The target was HisH, the glutaminase subunit of imidazole glycerol phosphate synthase. Its binding site combined a helix rich in basic residues with a patch of aromatic and aliphatic side chains bordered by charged loops.

Target sequence: MVVIVNYGLGNLRSVLMKFHRLKIEARISDSPEDVARADKLVLPGVGSFGAGMKNLRERGLVEALRHAVLARGVPILGICLGMQLFTERSEEGEGAGLGFIQGATRRFDFSRTPEKLRIPHIGWNKVERRGDSVLFTDIDPALRYYFVHSYAVFPDRPADVAAWCDYGQRFAAAVEQGNVRGVQFHPEKSHHHGLQMLKNFAECA

Starting minibinder, 77 residues: GPEAIARLRRQLERLIEYARARGDNDAVTDLRFVFYELDDVEEDDSEENREDLREAMEDFMEDNGYSDVLEEFPDFR

Folding the sequences together gives this model.
Amino acid sequence: MVVIVNYGLGNLRSVLMKFHRLKIEARISDSPEDVARADKLVLPGVGSFGAGMKNLRERGLVEALRHAVLARGVPILGICLGMQLFTERSEEGEGAGLGFIQGATRRFDFSRTPEKLRIPHIGWNKVERRGDSVLFTDIDPALRYYFVHSYAVFPDRPADVAAWCDYGQRFAAAVEQGNVRGVQFHPEKSHHHGLQMLKNFAECA
Amino acid sequence: GPEAIARLRRQLERLIEYARARGDNDAVTDLRFVFYELDDVEEDDSEENREDLREAMEDFMEDNGYSDVLEEFPDFR
């Protein structure tokens, strides 16, 4: 059972419907008990880092997620805001994130570049894969993914990066550290190969 | 063309307000992705951007069931 974590932010139905198209059993839940019993976790989200962490704390989900992921090794996929919440802190708000990835979530800063790049980063963009992440199994490396974000993840350890993306700054488009996986783009909006990535996550060991 | 794009934008604006009035926050969020694809077509009316917009609209309808409001797709070819 894949549990899609509901902490009051995100496009939960779209993610759920994509797992259903793949014939993968999934449910949306805001219950710490359901997190504790999940075989795999998806942490979606749109919105601010601070609001996301506040909502997770208020629902008792921070401790449940940390126990499931760090103590029990339950596989997790963070999508967009969900990936950002994996980092230790963010420029957007106070307080620690979930702490699954060493590093920070920071806003794009193009004040010192001659290029007129818009924030947020919106649209289809390439990724540069690093290593053999299960997320990219059987996917053509030339395909693009759909991004919508003003903040990006900058891991302290390059080994945690599964894919890079360039948008005026080079940032982690995907991370993978053991059972912790995250993508900054939206696989649920990235055509058939985005669906393939969700399937790869759901079927991984 | 530009007039078909403007007509679609007006339809999408009515649809997102309809979804808001129903309290359908998932549909509201999904429609933002459709608006972003439409913005791409308005900026660069290419075959690739038109196809991305069409796929986003079809994806929205499959996930949310608002197909009767989006019957009139712009003909970009």

All structures and effects were computed, and none was measured experimentally. Each mutant was made from, and compared with, the best design so far, termed the reference. Edited positions always belong to the binder.

## Mutant 1: positions 33 and 55

The binder with asparagine in place of both Phe33 (helix 2) and Glu55 (helix 3) was a far weaker predicted hit than the reference. Phe33 had rested against target Tyr146, Val148, His186 and Lys189, and Glu55 had hydrogen-bonded to target His191. The mutant could not be placed reliably. Lost aromatic packing was a plausible cause, although the pair did not isolate it.

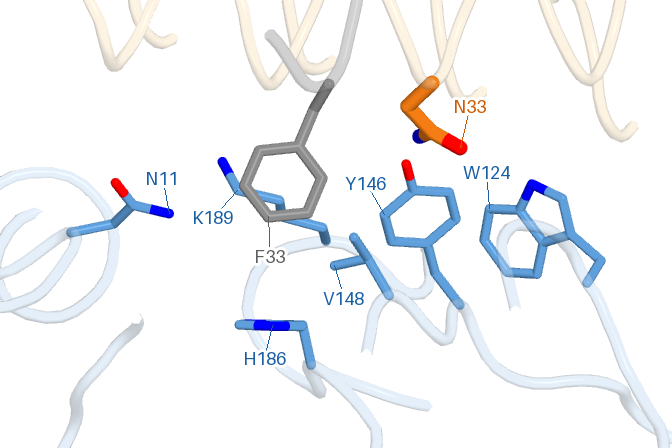
Asparagine (orange) in place of Phe33 (gray), with target residues including Tyr146, Val148, His186 and Lys189 (blue). Each close-up shows one of several predicted models, with close polar atoms joined by dashes; the description keeps to bonds found in a majority of the models.

## Mutant 2: position 36

The predicted consequence of tryptophan in place of Tyr36, in helix 2, was roughly preserved binding. The larger ring still met target Ile122 and Val148 and also reached Tyr146, without evident benefit. Tyrosine was retained.

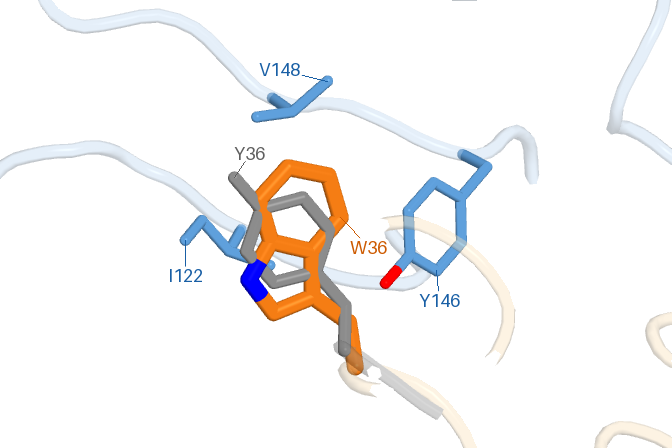
Tryptophan in place of Tyr36, with target Ile122, Tyr146 and Val148.

## Mutant 3: position 55

The variant with leucine in place of Glu55 was predicted to bind about as strongly as the reference. Leucine still lay against target His191 but lacked the hydrogen bond, suggesting that this bond contributed little. The edit was not kept.

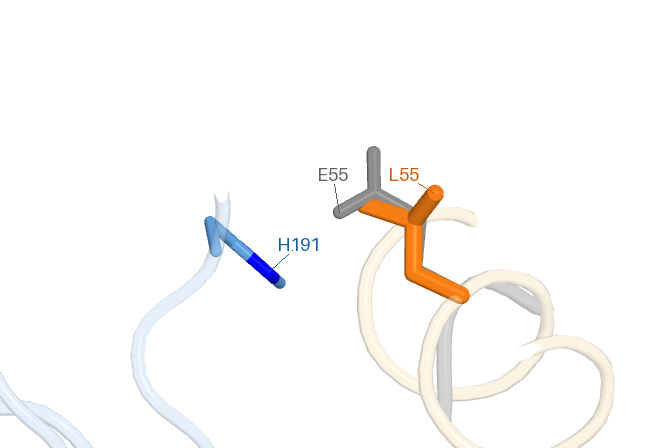
Leucine in place of Glu55, with target His191.

## Mutant 4: position 56

Introducing phenylalanine in place of Ala56, in helix 3, gave an improvement in predicted binding. Alanine had made no persistent contact, whereas the ring settled against target Trp124, Tyr146 and Lys189. It probably buried aromatic surfaces and the lysine's aliphatic stem, which a methyl group could not reach. This mutant became the reference.

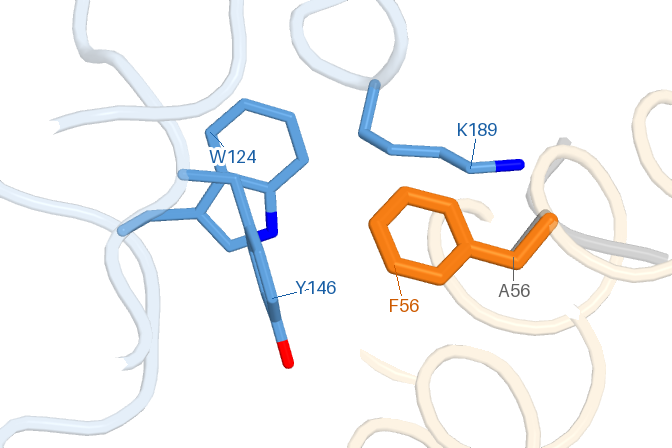
Phenylalanine in place of Ala56, with target Trp124, Tyr146 and Lys189.

## Mutant 5: positions 55 and 56

Glutamine in place of Glu55, with histidine in place of Phe56, weakened modelled binding. Glutamine preserved the contacts with target His191. Histidine touched target Tyr146 and hydrogen-bonded to the Lys189 backbone but no longer reached Trp124, while binder Asp59 lost its salt bridges to target Lys18 and Lys189. A smaller, more polar ring may have suited this patch less well, though the two effects were not separated.

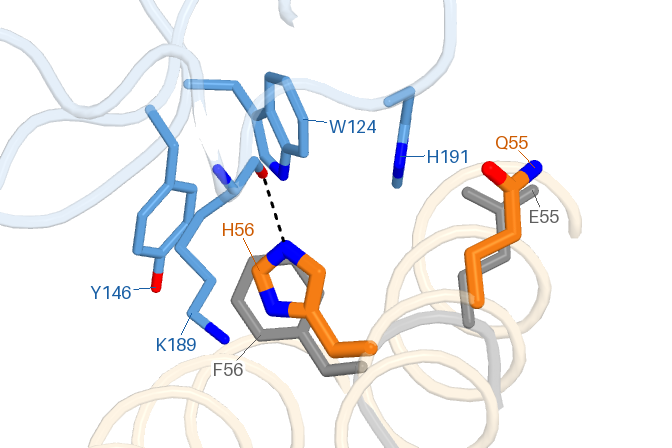
Histidine in place of Phe56 and glutamine in place of Glu55, with target Trp124, Tyr146, Lys189 and His191.

## Mutant 6: positions 55 and 63

Tryptophan in place of Glu55, with tyrosine in place of Asp63 (helix 3), appeared to hurt predicted binding. Tryptophan met target His191 without a hydrogen bond. Asp63 had hydrogen-bonded to target Ser14 and formed salt bridges with Lys18 and Arg21. Tyrosine instead lay against target Met17 and Lys18, hydrogen-bonding to Arg21 and, through its backbone, Arg13. Binder Asp59 also lost its bridge to target Arg21. Poorer charge pairing with the basic helix was a likely contributor.

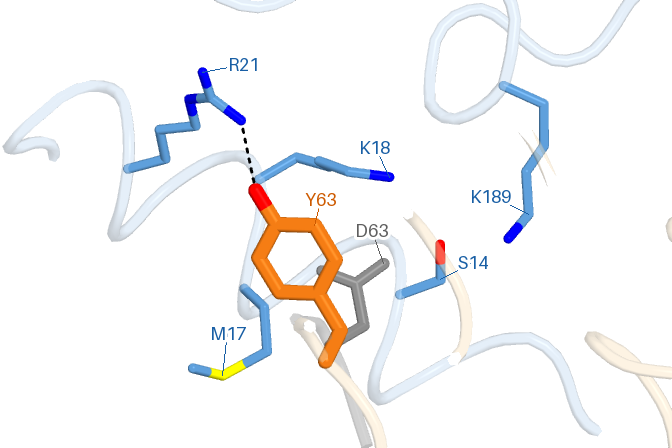
Tyrosine in place of Asp63, with target Ser14, Met17, Lys18 and Arg21.

## Mutant 7: positions 33 and 55

The binder with asparagine in place of Phe33 and lysine in place of Glu55 was a far weaker predicted hit than the reference. Asn33 touched only target Ile122, and Lys55 met target His191 without hydrogen bonding. Contacts shifted along helix 2: binder Asp26 released target Leu12 and Arg13, while binder Tyr36 and Asp40 engaged target Arg118. As in mutant 1, this suggested that Phe33 seated the helix, although the charge reversal at 55 could also have mattered.

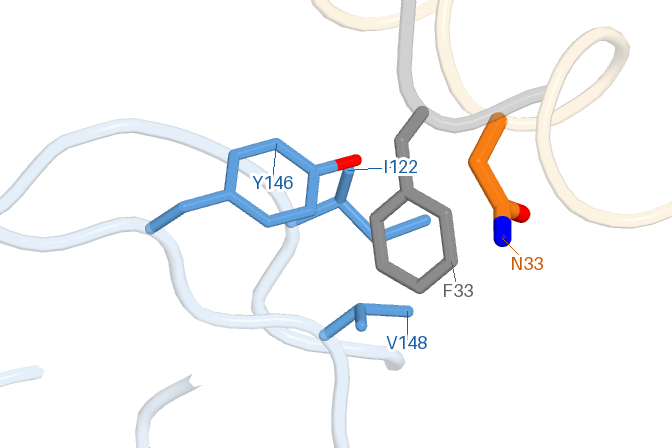
Asparagine in place of Phe33, with the old binder superposed on the new pose, beside target Ile122, Tyr146 and Val148.

## Mutant 8: positions 24 and 55

The predicted consequence of glutamate in place of Asp24, in a loop, and threonine in place of Glu55 was weakened binding. Neither new residue held a stable contact, so the salt bridge to target Arg13 and the hydrogen bond to target His191 both disappeared. Binder Asp59 also parted from target Lys18 and Lys189. Conserving the charge at 24 was not enough to keep its ion pair here.

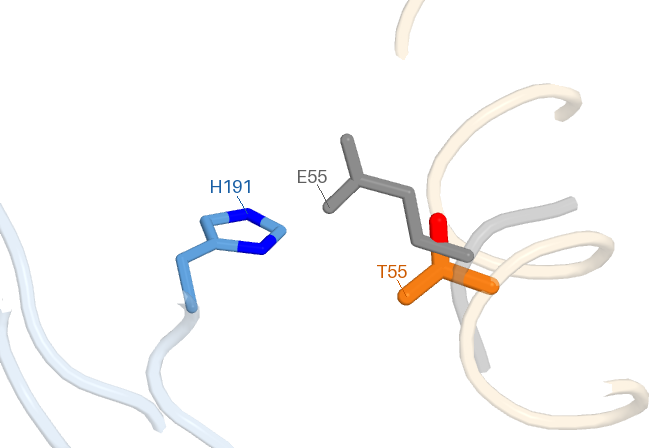
Threonine in place of Glu55, with target His191.

## Mutant 9: position 64

The variant with tyrosine in place of Asn64, in helix 3, was predicted to bind less strongly than the reference. Asparagine had hydrogen-bonded to target Arg13; tyrosine leaned on that arginine and bonded to target Asn11 instead. Binder Asp24 also lost its salt bridge to the arginine, which seemed better served by polar partners than by a bulky ring.

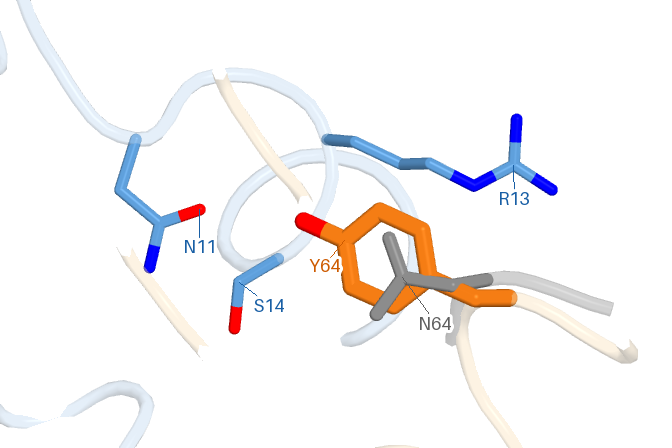
Tyrosine in place of Asn64, with target Asn11, Arg13 and Ser14.

## Mutant 10: positions 30 and 52

Introducing serine in place of Asp30 (helix 2) and asparagine in place of Asp52 (helix 3) gave no appreciable shift in predicted binding. Serine gave up a salt bridge to target Lys189 and only grazed the surface. Asn52 stayed against target Trp124 but moved its hydrogen bond from that residue to His191. The two charges appeared dispensable together, and neither edit was kept.

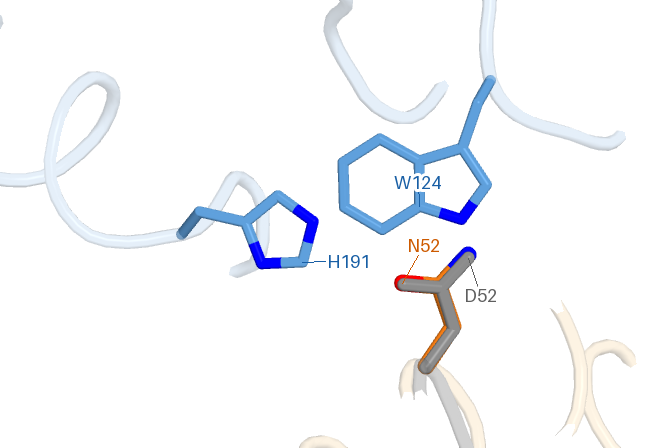
Asparagine in place of Asp52, with target Trp124 and His191.

## Mutant 11: positions 30 and 64

Arginine in place of Asp30, with glycine in place of Asn64, greatly weakened modelled binding. The original residues had engaged target Lys189 and Arg13, respectively, and the mutant yielded no trustworthy complex. Arginine may have been repelled by the basic site, and glycine may have loosened helix 3, but no contacts were available to check either explanation.

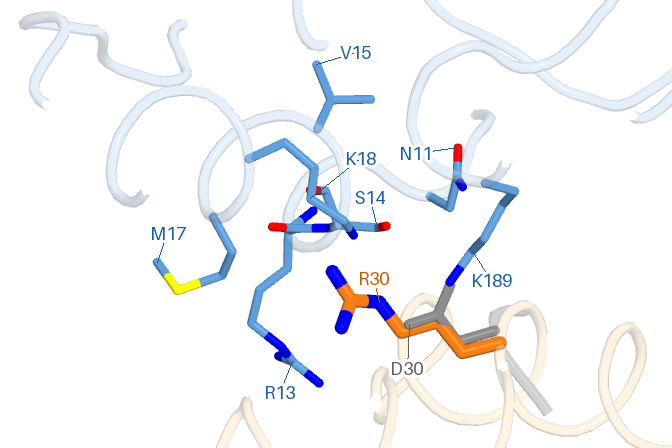
Arginine in place of Asp30, superposed on the earlier design's pose, with target residues including Asn11, Ser14, Lys18 and Lys189.

## Mutant 12: positions 29 and 37

Isoleucine in place of Thr29, with asparagine in place of Glu37, both in helix 2, appeared to help predicted binding. Threonine had touched only target Asn11, whereas isoleucine also reached Gly10 and Val46. The hydrogen bond from position 37 moved from target Trp124 to Tyr146, and binder Asp52 ceased packing against the tryptophan. Broader nonpolar contact, the new bond or both could explain the gain. Both edits joined Phe56 in the reference.

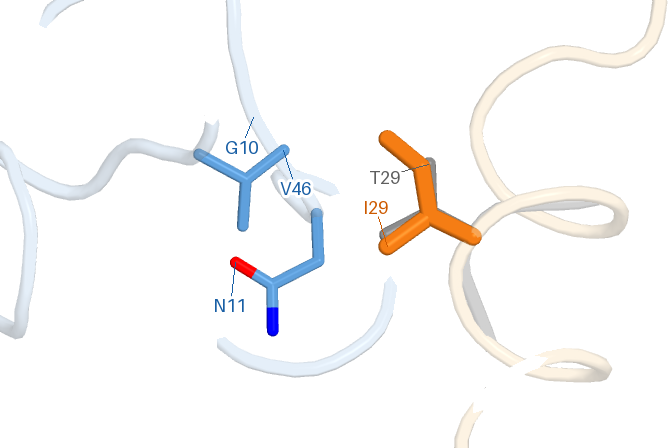
Isoleucine in place of Thr29, with target Gly10, Asn11 and Val46.

## Mutant 13: positions 56 and 63

The binder with isoleucine in place of Phe56 and serine in place of Asp63 was a far weaker predicted hit than the reference. Isoleucine kept target Lys189 but missed Trp124 and Tyr146. Serine made only a backbone hydrogen bond to target Arg13, forfeiting the bridges to Lys18 and Arg21. Aromatic packing and charge pairing were lost together, so their shares remained unresolved.

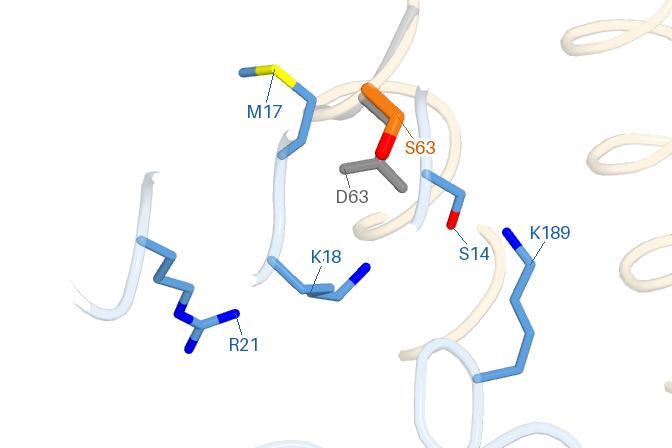
Serine in place of Asp63, with target Ser14, Met17, Lys18 and Arg21.

## Mutant 14: positions 26 and 59

The predicted consequence of histidine in place of Asp26 (helix 2) and leucine in place of Asp59 (helix 3) was severely weakened binding. Asp26 had hydrogen-bonded to the backbone of target Leu12 and lain against Arg13, while Asp59 had bridged target Lys18 and Lys189. No reliable binding mode emerged, perhaps because two acids facing basic residues were removed at once.

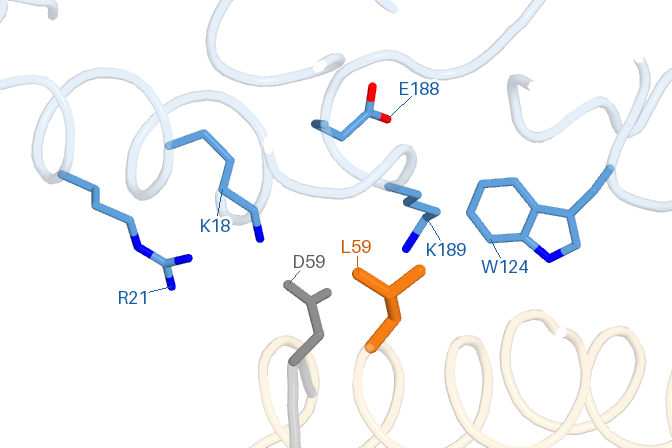
Leucine in place of Asp59, with target residues including Lys18, Arg21 and Lys189.

## Mutant 15: position 64

The variant with tyrosine in place of Asn64, now alongside Ile29 and Asn37, was predicted to bind less strongly than the reference. Tyrosine touched target Arg13 without hydrogen bonding to it. Binder Ile29 lost contact with target Asn11, although binder Asp30 gained a hydrogen bond there. The missing bond to Arg13, shared with mutant 9, offered the simplest explanation.

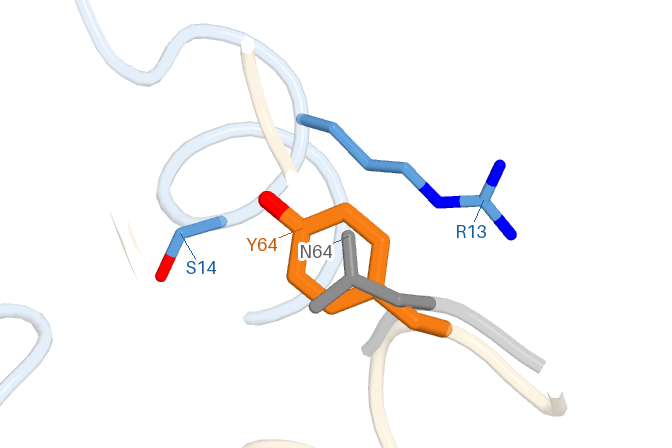
Tyrosine in place of Asn64, with target Arg13 and Ser14.

## Final design and target preferences

Mutant 12 was the best design overall and was predicted to bind better than the start, through a confidently modelled interface. It carried isoleucine in place of Thr29, asparagine in place of Glu37 and phenylalanine in place of Ala56.

Final sequence: GPEAIARLRRQLERLIEYARARGDNDAVIDLRFVFYNLDDVEEDDSEENREDLREFMEDFMEDNGYSDVLEEFPDFR

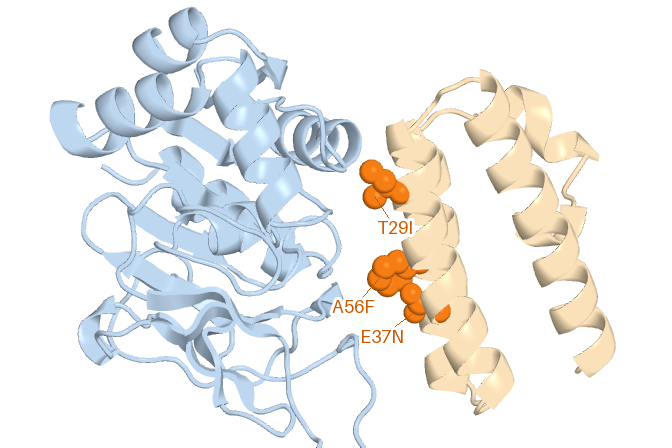
The final complex, with the target pale blue, the binder pale orange and side chains differing from the start as orange spheres.

The predictions favored a binder with a hydrophobic center and acidic flanks. Phenylalanines at 33 and 56 covered the patch around target Tyr146 and Lys189, with only Phe56 supported by a single edit. Aliphatic Ile29 and polar Asn37 were favored as a pair. Aspartates at 24, 26, 59 and 63 complemented target Arg13, Lys18, Arg21 and Lys189, though that evidence came from double edits, and position 64 favored a compact hydrogen-bonding amide.

Tryptophan at 36, leucine at 55 and joint neutralization of 30 and 52 were tolerated without predicted gain. The models argued against tyrosine at 64 and, less directly, against smaller or polar residues at 33 and 56, stripping the flanking aspartates, or bringing positive charge to this basic site.